Sequence changes in a nanobody against an Actinomycetes HTH hxlR-type domain-containing protein

Target, the HTH hxlR-type domain-containing protein: MPLRSDWSGNVCPIARGIDAVGDPWVLLILREVLAGARRFDDFKRRLDAADNVLSSRLSGMVSAGLLEARPYTTGPRPRVEYFPTRAATDALPILQAYAAWAHEHRPSENETPAFTVICGACGVASDRSEVCEHCGALLDVDHEVAWRRPGPWEGRLVTLG

Starting nanobody binder, numbered sequentially along the chain: QVQLVETGGGLVQAGGSLRLSCVASGGTFGIKVMGWFRQAPGKERDFVAGINLKNGATYYQDSVKGRFTISRDNAKNTVYLQMNSLKPEDTAVYYCKALYYVSREDRIMEEVWGRGTLVTVSS

Predicted structure:
């Protein structure tokens, strides 16, 4: 059986997508970068991952073209901020599809308040992953989609990008 | 903090008209979308109409298209819902909602609701 990286040349586009973003930490980092995280310490505070795992995944995502590392200066040591590329912003509907699926098949009483996708055009909550059922606008970065986030965000609404 | 006050509800005969107003105050510069929702007894709150304040685009639930019109007066920070050809099925408490930025830099938004105004359509 070939190594997992061999899926980058697979004839099936689903397999190539899994090769690129089918890691749990990659998906969770995509979630956070689209919700505004940029610095290693942002990801560390938002995710419960070991430093070496987080560092390895961020580096791999830069190499894979999902993130762009940009230097910034806050003191004597060089540091970088991680920005989403177009490939990363185009993955937003994938994350929303995960949420829609889990709401139906993996509900949780701990989800308080409920995670909600808010259409950026009409402001109405949507149950969909790609297209608002109320107004037909895309639920993506270009149309200013927002999320209501549970847990430590206490229902705070954030725009993605 | 943004605050919303609805006026214009009341009792009207089927086929009649009403105009609802929603006046926004506080931090109104950051309001992105305003809209109307309604809640009939025993039912969940449903979207009726919305307006994007950046570009003026309007949106309507199918059941009210052609009968209801949402509009705005930016000078008064007011959104209107003109309701024509009213039916008993339109009886509900009507709520105004705004979606607005608390911090554009941090990408943080909030939504706020008005107190509601009752519309009763008698047959």
């Amino acid at each position: 059986m070939p190594l997992r990286s061999d899926w980058s040349g697979n004839v099936c586009p689903i397999a190539r997508g899994i090769d690129a973003v089918g890691d749990p930490w990659v998906l969770l980092i995509l979630r956070e970068v689209l919700a505004g995280a940029r610095r290693f310490d942002d990801f560390k505070r938002r995710l419960d991952a070991a430093d070496n795992v987080l560092s390895s995944r961020l580096s791999g995502m830069v190499s894979a073209g999902l993130l762009e590392a940009r230097p910034y200066t806050t003191g004597p040591r060089p540091r970088v901020e991680y920005f989403p590329t177009r490939a990363a912003t185009d993955a937003l509907p994938i994350l929303q599809a995960y949420a829609a699926w889990a709401h139906e098949h993996r509900p949780s009483e701990n989800e308080t308040p409920a995670f909600t996708v808010i259409c950026g055009a009409c402001g109405v909550a949507s149950d969909r992953s790609e297209v608002c059922e109320h107004c037909g606008a895309l639920l993506d970065v270009d149309h200013e989609v927002a999320w209501r986030r549970p847990g430590p965000w206490e229902g705070r609404l954030v725009t993605l990008g | 903090q943004v605050q919303l006050v609805e006026t214009g509800g009341g009792l009207v005969q089927a086929g009649g008209s009403l105009r609802l107003s929603c006046v926004a105050s506080g931090g109104t510069f950051g309001i992105k979308v305003m809209g109307w929702f309604r809640q009939a007894p025993g039912k969940e709150r449903d979207f009726v109409a919305g307006i994007n304040l950046k570009n003026g685009a309007t949106y309507y639930q199918d059941s009210v298209k052609g009968r209801f019109t949402i509009s705005r007066d930016n000078a008064k920070n007011t959104v209107y819902l003109q309701m024509n050809s009213l039916k008993p099925e339109d009886t509900a408490v009507y709520y105004c909602k705004a979606l607005y930025y608390v911090s554009r830099e941090d990408r943080i938004m909030e939504e706020v609701w008005g107190r509601g105004t009752l519309v009763t359509v008698s047959s």

All structures and binding outcomes were predicted computationally, not measured.

1. In the starting binder, tyrosine 59 was changed to glutamate and tyrosine 101 to histidine. Tyr59 (CDR2) had rested on target Ala121, Cys122 and Cys135, and Tyr101 (CDR3) on target Thr159. The changes seemed to hurt predicted binding severely. No reliable binding arrangement emerged, though a charged glutamate would plausibly suit the largely nonpolar cysteine patch poorly.

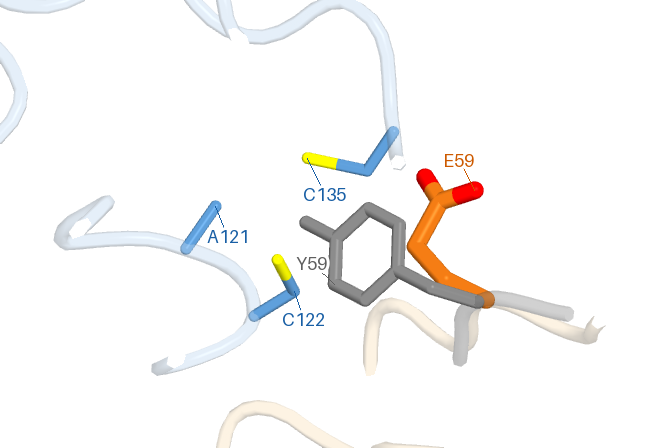
Tyrosine 59 to glutamate beside target Ala121, Cys122 and Cys135, with the old side chain gray, the new one orange and target residues blue. Only one of the repeated predictions is pictured each time, with dashes for its possible hydrogen bonds; the text goes by what most predictions agree on, which may be fewer bonds.

2. Tyrosine 59, on the cysteine patch, was changed to histidine and glutamate 111 to proline. Glu111 (CDR3) had formed a salt bridge with target Arg148 and touched Leu157. In the model, this mutant looked like a large step backward. It could not be placed confidently; a more polar ring, the lost charge or proline's backbone constraint could each have contributed.

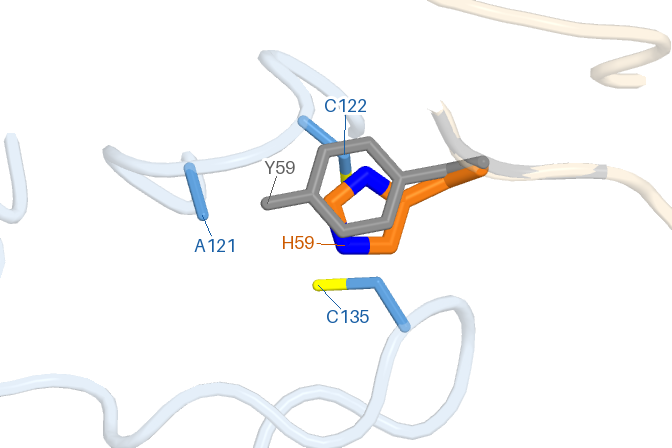
Tyrosine 59 to histidine, overlaid on the parent's pose, with target Ala121, Cys122 and Cys135.

3. Tyrosine 59 was changed to phenylalanine, tyrosine 101 to serine and isoleucine 108 (CDR3) to leucine. They had touched the target's cysteine patch, Thr159 and Arg156, respectively. The variant's predicted binding paralleled that of the parent, which was retained. Phe59 and Leu108 kept their partners, whereas Ser101 lost contact and binder Glu111 left target Leu157. The hydroxyl at position 59 thus appeared dispensable.

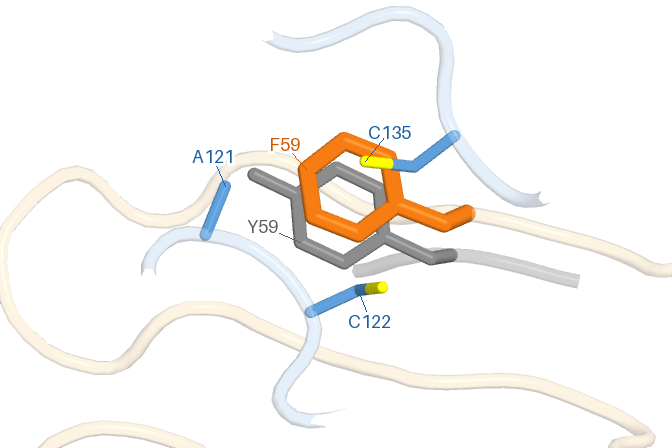
Tyrosine 59 to phenylalanine, with target Ala121, Cys122 and Cys135.

4. Lysine 32 (CDR1) was changed to serine and aspartate 106 (CDR3) to glutamate. Lys32 had formed a salt bridge with target Glu144 and a hydrogen bond to the Gly120 backbone; Asp106 had no stable contact. The pair seemed to help predicted binding, and the variant became the parent. Ser32 hydrogen-bonded to target Glu144, while Glu106 remained unengaged. A compact polar residue may have fitted better than flexible lysine, although neither change was tested alone.

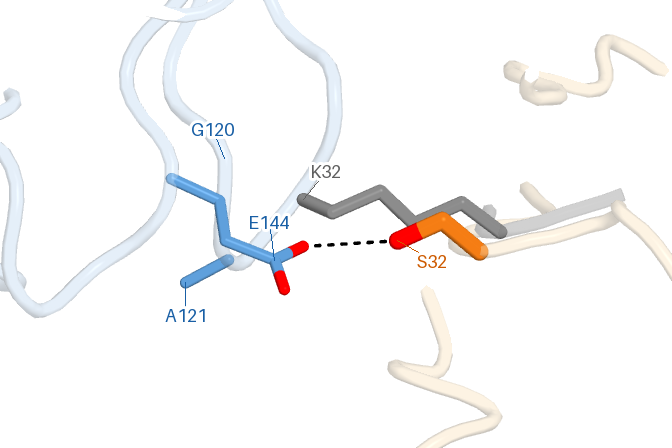
Lysine 32 to serine, with target Gly120, Ala121 and Glu144.

5. Serine 32 was changed to glycine, asparagine 52 (CDR2) to glutamine and arginine 107 (CDR3) to lysine. They had hydrogen-bonded to target Glu144, the Ala121 backbone and the Thr159 backbone, respectively. The mutant looked like a major setback for predicted binding. Gly32 lost contact, Gln52 bonded to target Gly120 instead, and binder Tyr59 left target Cys122. Lys107 kept the backbone bond, so a disturbed fit around target Ala121 and Cys122 was one plausible cause.

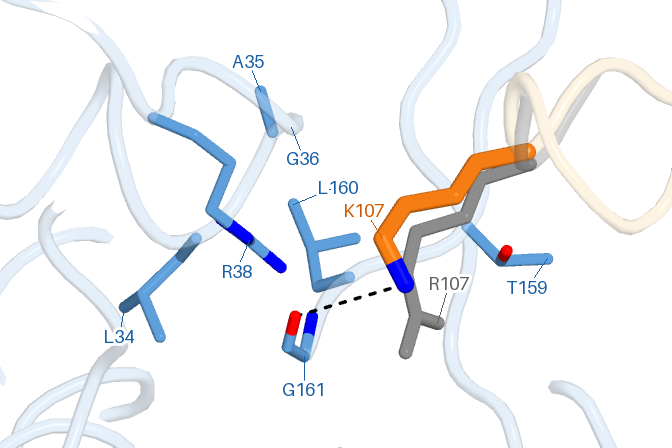
Arginine 107 to lysine, with target Gly36, Arg38, Thr159 and Gly161.

6. Leucine 53 (CDR2) was changed to tyrosine and methionine 109 (CDR3) to tryptophan. Leu53 had no lasting contact; Met109 had lain against target Leu157 and Thr159, pairing with the Leu157 backbone. The variant outperformed the parent in predicted binding and replaced it. Trp109 kept these contacts and reached target Ala146, while Tyr53 stayed free. Binder Tyr101 gained a hydrogen bond to target Thr159, and binder Lys54 lost its salt bridge with target Glu144. The broad indole may have covered the target's strands more fully, though its effect was not isolated.

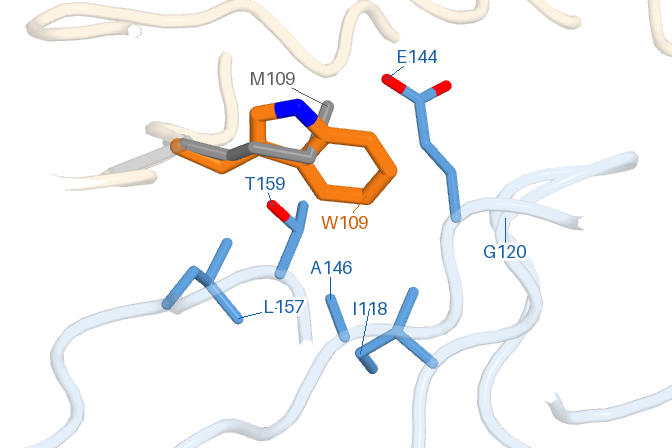
Methionine 109 to tryptophan, with target Ala146, Leu157 and Thr159.

7. Serine 32 was changed to glycine, tyrosine 59 to histidine and tyrosine 101 to methionine. Ser32 had only grazed target Glu144, Tyr59 had covered the cysteine patch, and Tyr101 had hydrogen-bonded to target Glu144 and Thr159. The combination seemed very harmful to predicted binding. No dependable pose was available to explain this, though methionine lacks the hydroxyl for those bonds, and His59 had also accompanied the decline in trial 2.

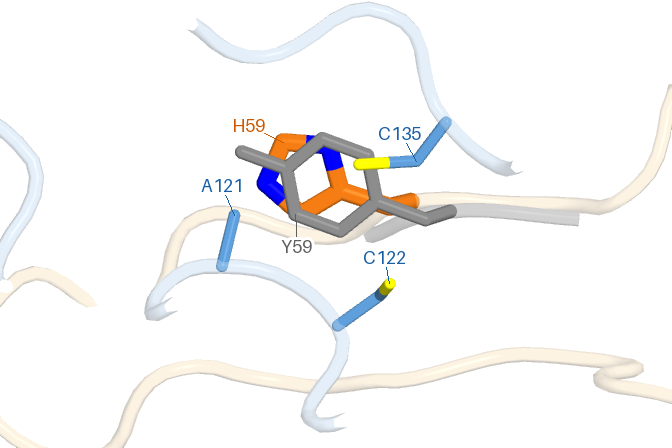
Tyrosine 59 to histidine, with target Ala121, Cys122 and Cys135.

8. Tyrosine 101 was changed to valine and isoleucine 108 to asparagine. The former had bridged target Glu144 and Thr159, and the latter had leaned on target Arg156. Computationally, the mutant looked like a large step backward. Val101 made no stable contact, Asn108 merely brushed target Leu157, and binder Arg107 stopped packing against target Thr159. Because loss of the tyrosine had been tolerated in trial 3, the cost probably lay at position 108 or in the bonds Tyr101 had since acquired.

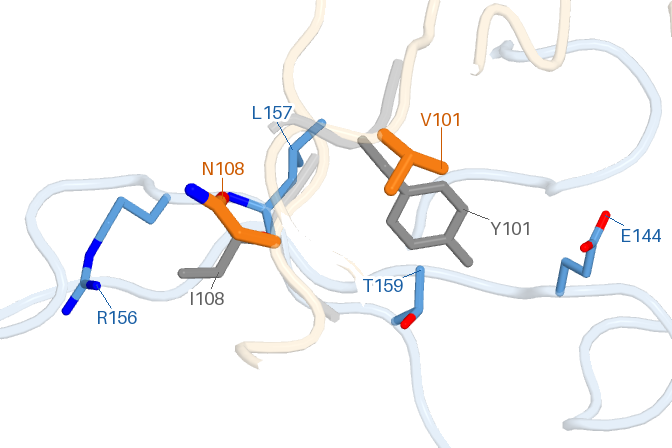
Tyrosine 101 to valine and isoleucine 108 to asparagine, with target Glu144, Arg156, Leu157 and Thr159.

9. Serine 32, marginally touching target Glu144, was changed to arginine, and tyrosine 59, on the cysteine patch, to isoleucine. The variant underperformed the parent in predicted binding. Arg32 formed a salt bridge with target Glu144 and bonded to the Gly120 backbone, but Ile59 missed target Ala121, and binder Asn52 and Tyr101 each lost a hydrogen bond. Despite gains elsewhere, arginine may have displaced useful neighbours, or isoleucine covered the patch less well than a ring.

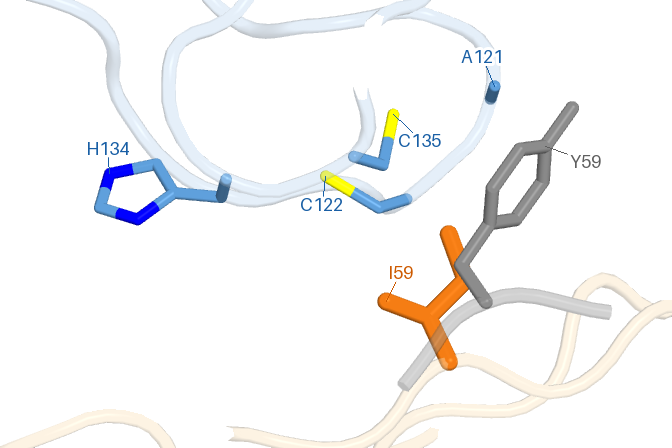
Tyrosine 59 to isoleucine, with target Ala121, Cys122, His134 and Cys135.

10. Phenylalanine 29 (CDR1) was changed to serine and, in CDR2, glycine 50 to alanine and alanine 57 to glycine. None had consistently touched the target. The changes seemed to help predicted binding, and all were carried into a new parent. Only Ala50 gained a contact, with target Cys122. Its methyl group may have filled a small gap, although the other changes could have acted through loop shape.

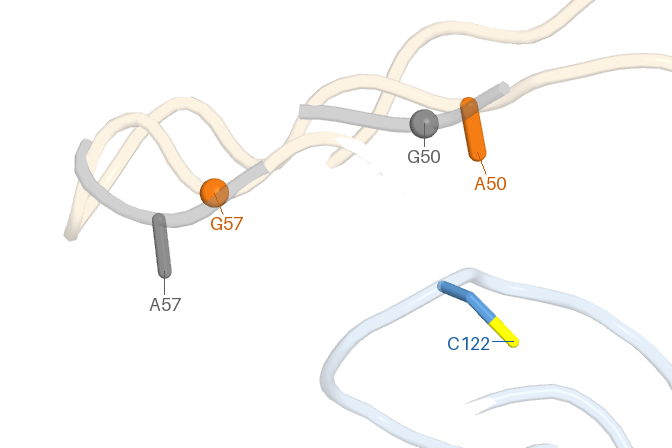
Glycine 50 to alanine and alanine 57 to glycine, with target Cys122.

11. Arginine 107 was changed to glutamate and glutamate 111 to methionine. Arg107 had bonded to the backbone of target Thr159 and Leu160 and touched Gly161; Glu111 had paired with target Arg148. The mutant looked like a severe regression in predicted binding. Its placement was uncertain, but methionine could not have kept the salt bridge, and glutamate is a poor partner for backbone carbonyls.

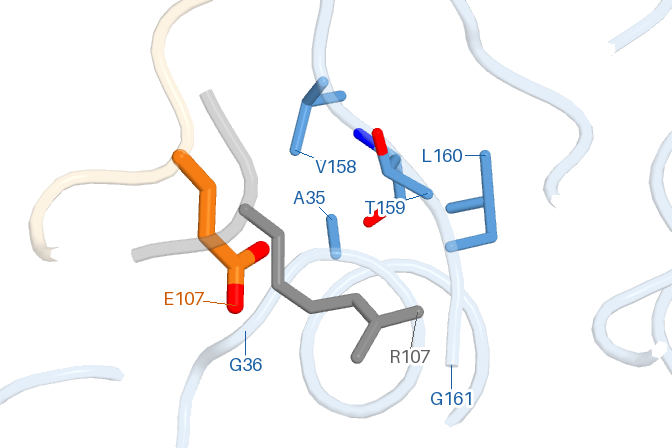
Arginine 107 to glutamate, with target Thr159, Leu160 and Gly161.

12. Asparagine 52 was changed to glycine, tyrosine 59 to asparagine and isoleucine 108 to alanine. Asn52 had bonded to the backbone of target Gly120 and Ala121, while the others had met the target's cysteine patch and Arg156. Predicted binding fell far below the parent's. Gly52 lost contact, Asn59 reached only target Cys135, and Ala108 skimmed target Leu157. The smaller side chains probably left too much surface uncovered.

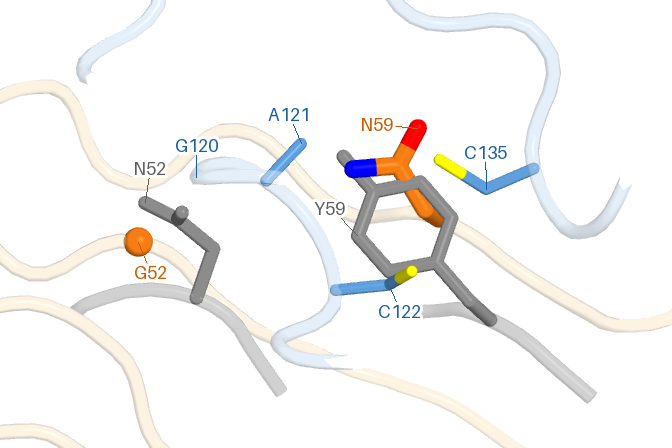
Tyrosine 59 to asparagine and asparagine 52 to glycine, with target Gly120, Ala121, Cys122 and Cys135.

13. Valine 33 (CDR1), against target Cys122, was changed to isoleucine, and arginine 107, along target Thr159 to Gly161, to asparagine. The changes seemed not to matter for predicted binding and were not kept. Ile33 additionally reached target Gly120 and Gly123; Asn107 retained only the packing and backbone pairing with target Thr159. Either arginine's side chain contributed little, or the gains and losses cancelled.

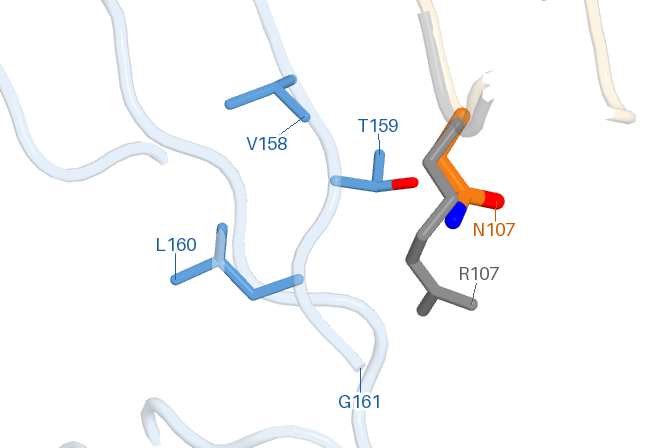
Arginine 107 to asparagine, with target Val158, Thr159, Leu160 and Gly161.

14. In CDR3, lysine 97 was changed to arginine, leucine 99 to tyrosine and isoleucine 108 to alanine. Lys97 had bonded to the backbone of target Gly123, Leu99 had touched that glycine, and Ile108 had met target Arg156. The modelled mutant looked like a large step backward. Arg97 kept its bond and Tyr99 added contacts with target Ile118 and Leu157, but Ala108 left Arg156, and binder Tyr101 lost its hold on target Thr159. Crowding by Tyr99 or the shortening at position 108 may have outweighed the gains.

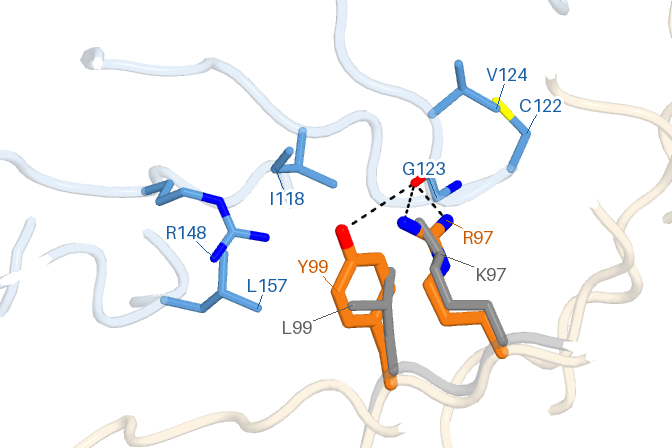
Leucine 99 to tyrosine and lysine 97 to arginine, with target Ile118, Gly123 and Leu157.

15. Tyrosine 101, bonded to target Glu144 and Thr159, was changed to phenylalanine, and isoleucine 108, against target Arg156, to tyrosine. The variant greatly underperformed the parent in predicted binding. Phe101 touched target Thr159 without hydrogen bonds, Tyr108 lay on target Arg156 and Val158, and binder Arg107 lost its packing against Thr159. The missing hydroxyl may have been responsible, as may the bulk at position 108.

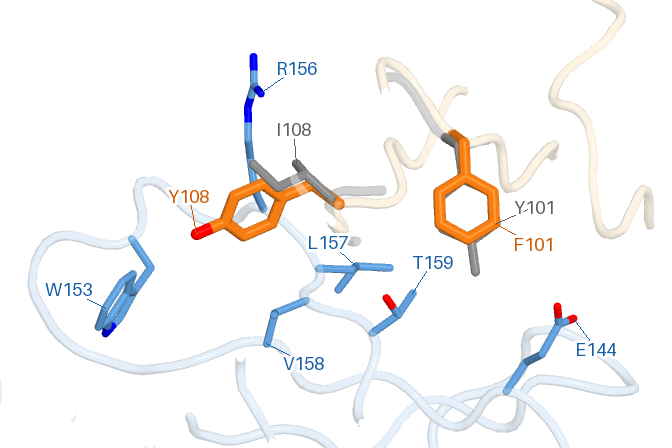
Isoleucine 108 to tyrosine and tyrosine 101 to phenylalanine, with target Glu144, Arg156, Val158 and Thr159.

16. Leucine 99, on target Gly123, was changed to isoleucine, and glutamate 111, paired with target Arg148, to aspartate. The pair seemed to make little difference to predicted binding, and the parent was retained. Both interactions survived, although binder Tyr101 lost its bond to target Thr159. Conserving nonpolar character and charge was apparently sufficient.

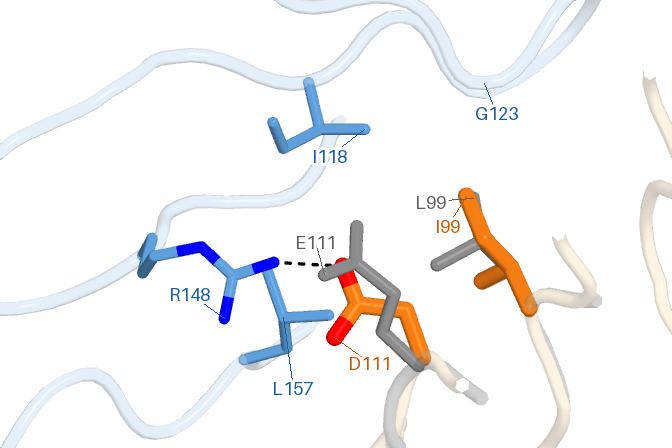
Leucine 99 to isoleucine and glutamate 111 to aspartate, with target Ile118, Gly123, Arg148 and Leu157.

17. Tyrosine 59 was changed to lysine, leucine 99 to phenylalanine and tyrosine 101 to lysine. They had engaged the target's cysteine patch, Gly123, and Glu144 with Thr159, respectively. The mutant looked like a major predicted setback. No trustworthy complex was obtained, but a flexible, charged lysine probably replaced the ring on the cysteine patch poorly.

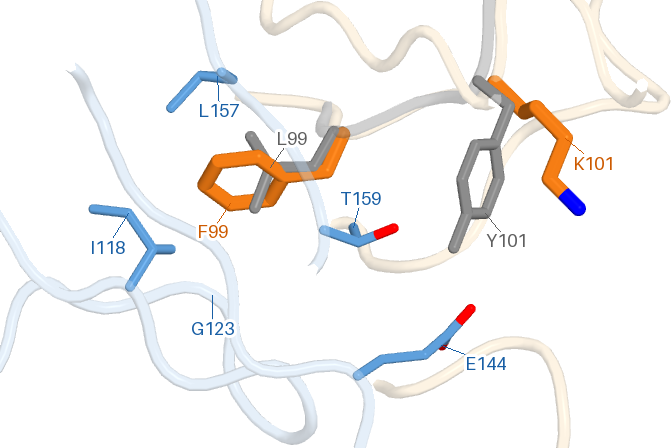
Leucine 99 to phenylalanine and tyrosine 101 to lysine, overlaid on the parent's pose, with target Gly123, Glu144 and Thr159.

18. Valine 33 was changed to threonine, alanine 50 to glycine and isoleucine 108 to glutamate. The first two had touched target Cys122, and the third target Arg156. Predicted binding trailed the parent's by a wide margin. Thr33 shifted to target Gly123 and Gly50 lost contact, while Glu108 formed a salt bridge with target Arg156. That charge pair apparently could not offset the lost nonpolar packing.

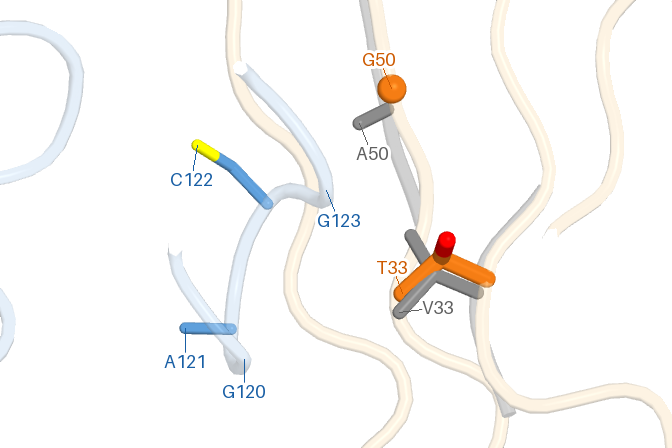
Valine 33 to threonine and alanine 50 to glycine, with target Gly120, Ala121, Cys122 and Gly123.

The best design combined the changes from trials 4, 6 and 10 and was predicted, with a confidently modelled interface, to bind far better than the starting nanobody.

Final sequence: QVQLVETGGGLVQAGGSLRLSCVASGGTSGISVMGWFRQAPGKERDFVAAINYKNGGTYYQDSVKGRFTISRDNAKNTVYLQMNSLKPEDTAVYYCKALYYVSREERIWEEVWGRGTLVTVSS

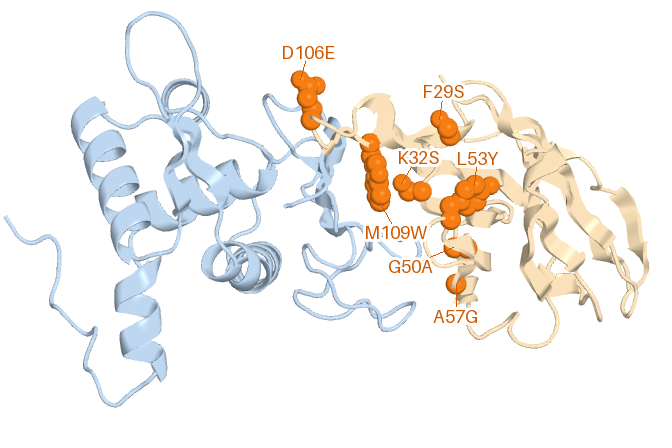
The final complex, with the target pale blue, the binder pale orange and side chains differing from the start as orange spheres.

At the target's Gly120 to Val124 loop and nearby Cys135, the predictions favored close nonpolar packing: tyrosine or phenylalanine at binder position 59, alanine at 50, valine or isoleucine at 33, and leucine or isoleucine at 99, alongside the unvaried framework Phe47. Binder Asn52 and Lys97 supplied hydrogen bonds to that loop's backbone, and the best designs had serine at 32.

Along the target's Arg156 to Thr159 strand, they favored backbone pairing through binder positions 107 and 109, with tryptophan at 109 and isoleucine or leucine at 108. Tyrosine at 101, bonding to target Glu144 and Thr159, and an acidic residue at 111, facing target Arg148, completed the interface. Variants with charged or small polar residues at 59, short or polar residues at 108, or no acid at 111 fared poorly, and added salt bridges did not ensure better predicted binding. Because every trial combined changes, these preferences remained inferences.